# Shaping a minibinder against a HicA family toxin

The starting design is an 86-residue minibinder. Its helix 2 rests against a target helix, the following loop runs beside a target strand, and helix 3 spans both strands and helix. The target is a type II toxin-antitoxin system HicA family toxin from Eubacteriales.

Target sequence: MISSYSDLDRVCKALGLEKKPVKKGHIWKGFANGKYVWIVVHHNNDGRNIPTGTFRQYVRKLGFNNPEEYFNFLKNL

Starting binder sequence: GGEGPTISEKEAKQMIKSARKTVRKMRKQGASPKAMLRTVDSMEDSVIDKYQGDPKISVKTALAASDVDDALAAMQDELEAELAAQ

The predicted pose of the binder on its target:
């Protein structure tokens, strides 16, 4: 399955993370999934797909156990 | 108090260069894409485990760690494409 930056934005908002602007993008940070998490998103083109390796890192950094858990969370938004 | 973990931009570039060198060496030695992926995955685990989850991490360190993560992700994408082409 493939996720867009728009999907990621929805997930991070729903997790209650804070969005903080930085030079060429933004950071999402806060407490989620039982731990403090943060990710850096360099460019935010809402319709663009996240590269597979980068997506896998985001899933892990946000505290999801695997991509299926992420997509289940996204589906129920 | 105290500071959380830190990494400079220069240290991040050195980590990226070292990771690329390791994979290049493995290729010359005949390692499979799957073996190289496992190695890059291990490097990623180490970076994430060291810098993720600490609320005291600075924005500067978070950005530098993200640069390392981005490079490792690109290497993983390349190796996954090689594996799929087999």
């Amino acid at each position: 399955m493939i996720s867009s930056y728009s999907d990621l934005d929805r997930v991070c908002k729903a997790l209650g993370l804070e969005k903080k602007p930085v030079k060429k993008g933004h950071i999402w940070k806060g407490f989620a999934n039982g731990k403090y998490v943060w990710i850096v998103v360099h460019h935010n083109n809402d319709g663009r797909n996240i590269p597979t390796g980068t997506f896998r890192q985001y899933v892990r950094k946000l505290g999801f156990n695997n991509p299926e858990e992420y997509f289940n969370f996204l589906k129920n938004l | 108090g105290g500071e959380g973990p830190t990494i400079s931009e220069k240290e991040a570039k050195q980590m990226i260069k070292s990771a690329r060198k390791t994979v290049r060496k493995m290729r010359k030695q005949g390692a499979s894409p799957k073996a190289m992926l496992r190695t890059v995955d291990s490097m990623e685990d180490s970076v994430i485990d060291k810098y993720q989850g600490d609320p005291k991490i600075s924005v500067k360190t978070a950005l530098a760690a993200s640069d390392v993560d981005d490079a490792l992700a690109a290497m993983q994408d390349e190796l996954e494409a090689e594996l799929a082409a087999q």

All structures and binding effects here are computed, not measured. Each mutant is built on and compared with the reference, the best design so far. Replacements always refer to the binder.

## Helix 3 and its neighbor, helix 2

Problem: What does V59→W + D77→H, both in helix 3, do?

Solution: Predicted affinity is lower. V59 only grazes the target's K20, V22 and I27, while D77 hydrogen-bonds to the backbone of target G53. The mutant has no reliable pose, so neither replacement can be singled out.

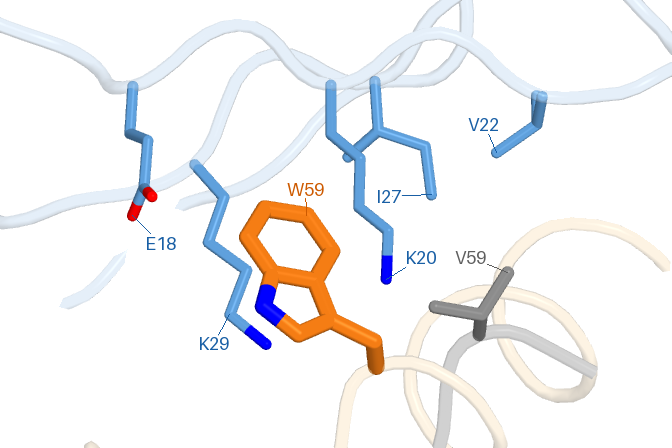
V59→W near target K20, V22 and I27, with the old side chain gray, the new one orange and target residues blue. Only one of the repeated predictions is pictured each time, with dashes for its possible hydrogen bonds; the discussion ignores those that don't recur across predictions.

Problem: How does I48→L + S66→V, one in each helix, fare?

Solution: Predicted affinity is much lower. I48 lies against target R60 and K61, and S66 against target V40. Altered branching could spoil either fit, but the mutant's placement is too uncertain to tell.

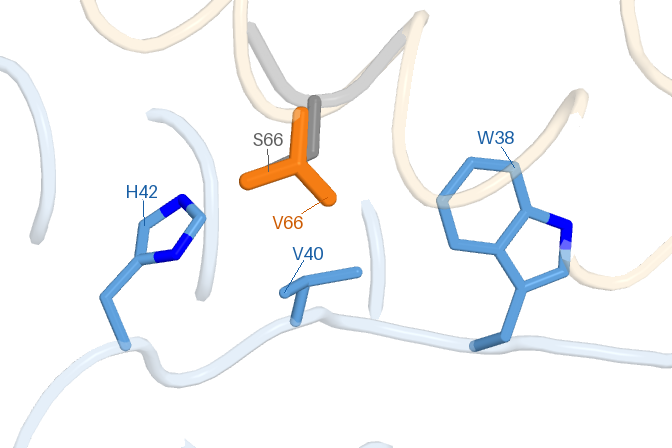
S66→V, overlaid on the reference pose, with target W38, V40 and H42.

Problem: What follows from V59→F + S66→M in helix 3?

Solution: Again, predicted affinity is much lower, and no dependable pose emerges. Both side chains grow where the binder faces the target's strands, so crowding is plausible.

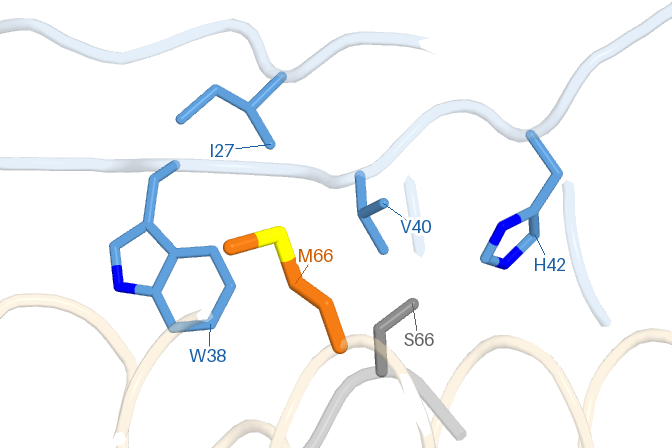
S66→M with target I27, W38, V40 and H42.

Problem: What about L63→E in helix 3?

Solution: Predicted affinity is much higher, and this mutant becomes the reference. Leucine touches target V22 and V40. Glutamate keeps V22, meets K23 and hydrogen-bonds to the backbone of K23 and K24. A carboxylate probably suits this lysine-bearing target loop better than a hydrocarbon does.

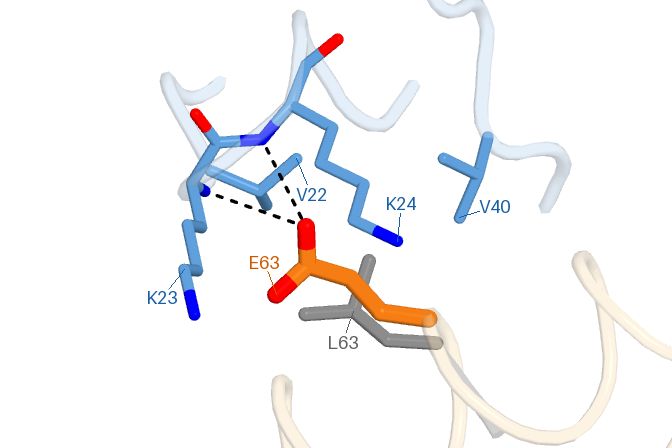
L63→E with target V22, K23, K24 and V40.

Problem: How does D45→N + A62→M, in helices 2 and 3, compare?

Solution: The pair gives higher predicted affinity and is carried forward. N45 trades a salt bridge with target R60 for a hydrogen bond. Where alanine touches only target W38, methionine also reaches I27 and K29, plausibly filling space over the strands. Binder G53 gains a backbone hydrogen bond with target Y36, though E63 loses its contacts with target K23. The credit cannot be divided.

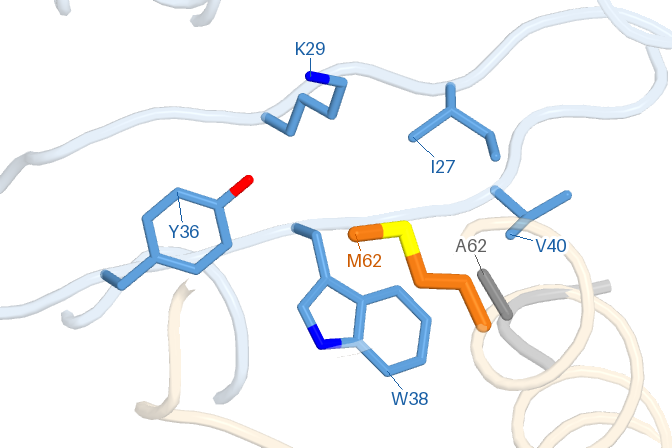
A62→M with target I27, K29, Y36 and W38.

Problem: What does E44→R + D77→S, in the same two helices, do?

Solution: Predicted affinity is lower. R44 still touches target Q57 but gives up glutamate's hydrogen bond to it and salt bridge with target R60, which may now repel it. S77 loses the hydrogen bond to target G53. Either change could matter.

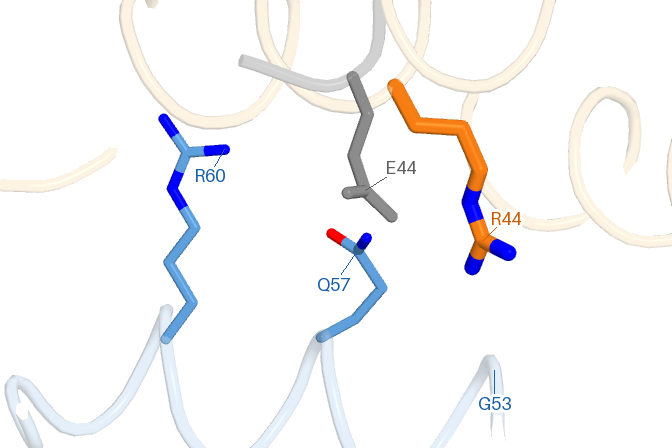
E44→R with target G53, Q57 and R60.

## The strand face and the connecting loop

Problem: What happens with V59→E in helix 3?

Solution: Predicted affinity is about the same, so V59 stays. Glutamate keeps valine's contacts with target K20 and I27 and adds salt bridges to K20 and K29. The cost of shedding water from these charges may cancel their attraction.

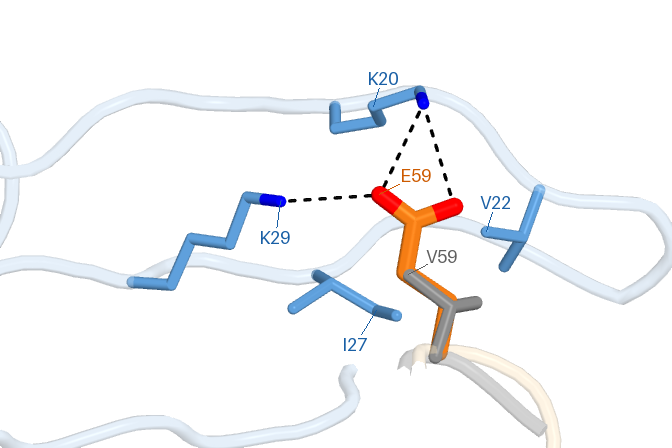
V59→E with target K20, I27 and K29.

Problem: How does I57→F + Q76→M, in the loop and helix 3, fare?

Solution: This mutant has much lower predicted affinity. Isoleucine sits against target W38, which phenylalanine hardly reaches, and binder P55 loses target F31. Position 76 goes from brushing target Q57 to no stable contact. Disturbed loop packing seems the likelier cause, though it is not isolated.

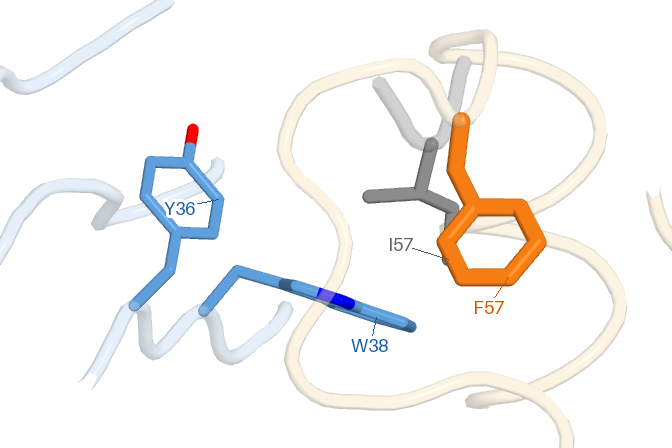
I57→F with target Y36 and W38.

Problem: What about G4→P + M62→I, near the N-terminus and in helix 3?

Solution: Predicted affinity is essentially unchanged, and the reference stands. Position 4 has no lasting target contact either way. I62 loses target K29 but keeps I27 and W38, and binder S66 gains W38, suggesting that another hydrophobic shape can serve here.

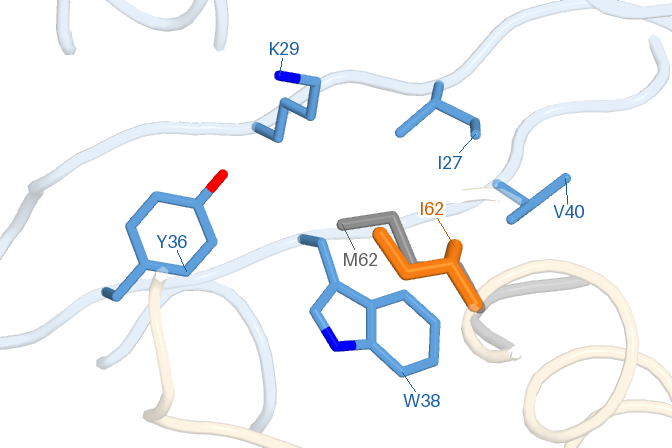
M62→I with target I27, K29 and W38.

Problem: What follows from M62→Q + E63→R in helix 3?

Solution: Predicted affinity is much lower. In the reference, M62 covers target I27, K29 and W38, and E63 touches V22. The mutant cannot be placed reliably. A polar group on that hydrophobic patch, or positive charge near the target's lysines, could be responsible.

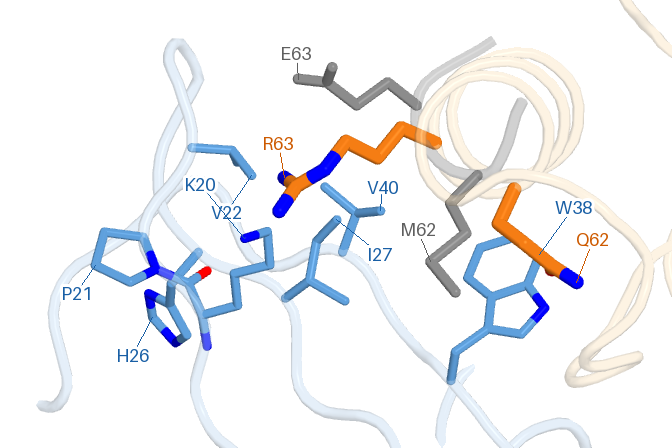
M62→Q + E63→R, overlaid on the reference pose, with target K20, V22, I27 and W38.

## Along the target helix

Problem: How does D69→E + A73→S in helix 3 compare?

Solution: Predicted affinity is higher, making this the new reference. E69 keeps the salt bridge with target K61 but loses a backbone hydrogen bond to Q57. S73 retains alanine's contact with target G53 and adds hydrogen bonds to that backbone and to Q57. Target Q57 also switches a hydrogen bond from binder E44 to D70. This polar network may explain the gain, which belongs to the pair.

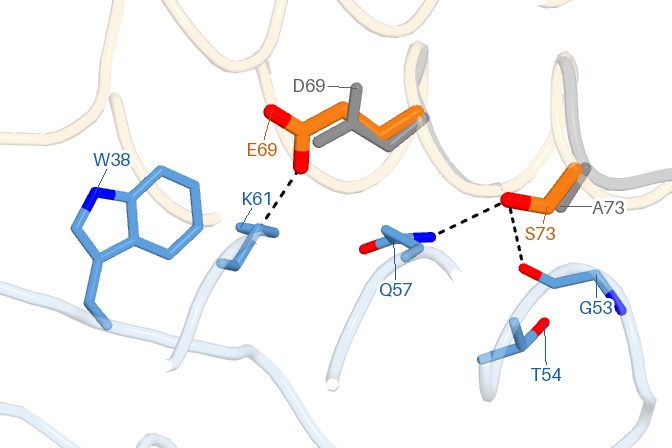
D69→E + A73→S with target G53, Q57 and K61.

Problem: What does Q76→L in helix 3 do?

Solution: It leaves predicted affinity about level and is not kept. Glutamine skims target G53 and leucine skims R56, so the position appears peripheral. Salt bridges to target R56 and R60 shift from binder E80 and D49 to D41.

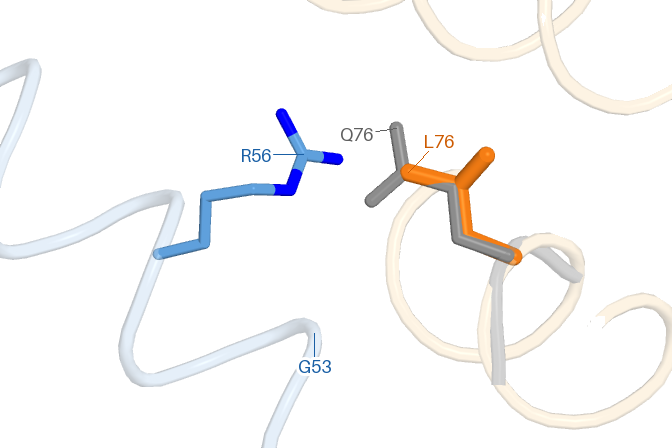
Q76→L with target G53 and R56.

Problem: What about D49→L + E69→L, in helices 2 and 3?

Solution: Predicted affinity is much lower, with no trustworthy pose. Leucine can form neither D49's salt bridge with target R60 nor E69's with target K61.

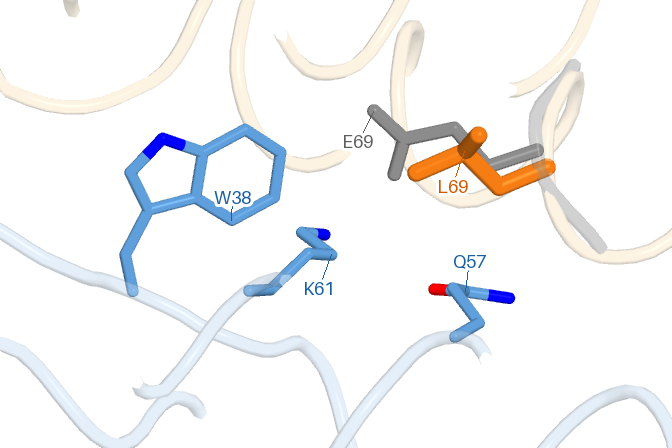
E69→L, overlaid on the reference pose, with target W38, Q57 and K61.

Problem: And D49→L alone?

Solution: Predicted affinity barely moves, although L49 loses touch with target R60. D49 stays, but its salt bridge appears dispensable. This points to E69→L, alone or in combination, as the source of the previous drop.

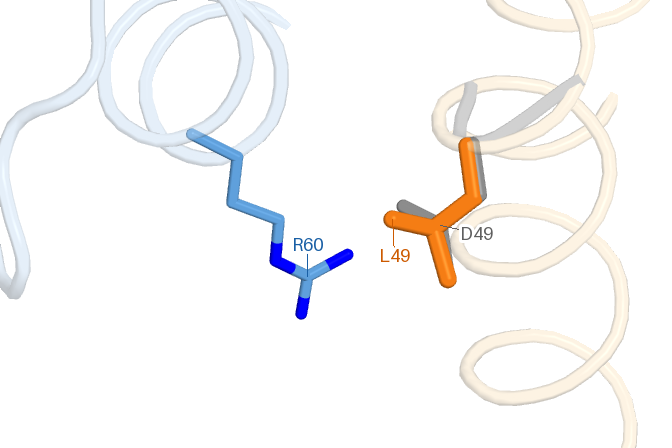
D49→L with target R60.

Problem: How does S66→A + S73→K in helix 3 fare?

Solution: Predicted affinity is lower. A66 still touches target V40. K73 stays against target G53 but loses both of serine's hydrogen bonds, and binder D70 and D77 lose theirs to target Q57 and G53. Lysine may disrupt this network, although A66 could contribute.

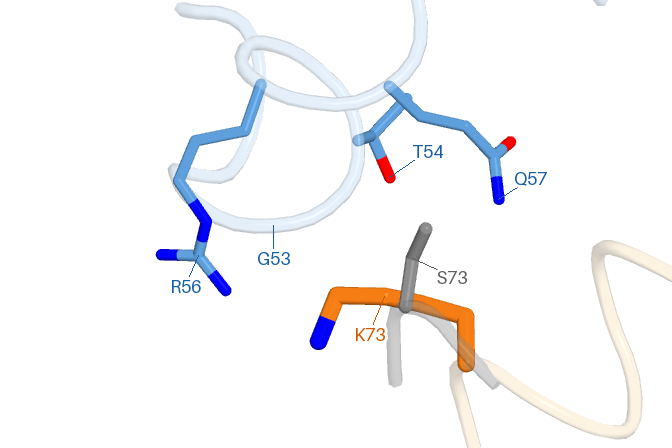
S73→K with target G53, R56 and Q57.

## The loop beside the target strand

Problem: What happens with Q52→S + D54→E in the loop?

Solution: Predicted affinity is about the same, and the reference holds. Q52 hydrogen-bonds to the backbone of target W38 and touches W38 and K61, whereas serine merely grazes K35. Either acid at 54 just brushes target Y36. The contacts do not explain why this loss costs so little.

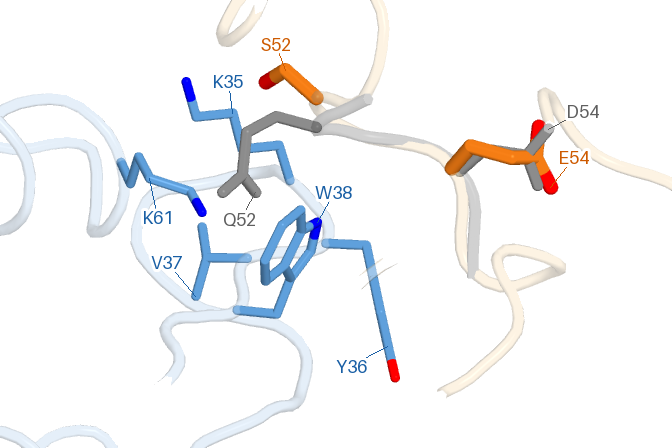
Q52→S + D54→E with target K35, Y36, W38 and K61.

## What this target wants

The best design carries D45→N + A62→M + L63→E + D69→E + A73→S. Its predicted affinity is much higher than the starting design's, and its interface is modelled with confidence.

Final binder sequence: GGEGPTISEKEAKQMIKSARKTVRKMRKQGASPKAMLRTVDSMENSVIDKYQGDPKISVKTMEAASDVEDALSAMQDELEAELAAQ

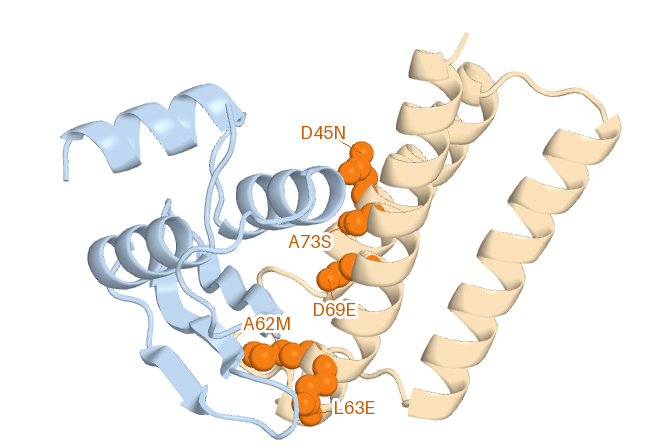
The final complex, with the target pale blue, the binder pale orange and side chains that differ from the start as orange spheres.

Over the target's strands, the predictions favor hydrophobic packing: binder P55 against target F31 and Y36, I57 against W38, and methionine or isoleucine at 62 against I27 and W38. Binder Y51 and G53 add backbone hydrogen bonds. Glutamate at 63, near the target's lysine-bearing loop, gives the clearest single gain.

Along the target helix, they favor binder I48 against R60 and K61, an acid at 69 for K61, and short polar side chains at 70, 73 and 77 for Q57 and the G53 backbone. Binder positions 49, 52, 54 and 76 tolerate some change, and extra salt bridges at 59 bring no predicted gain.

The predictions discourage aromatics at binder positions 57 and 59, replacing S66 or D77, leucine at 48 or 69, glutamine at 62, and positive charge at 44, 63 or 73. Each of these warnings comes from paired replacements, so treat it as provisional.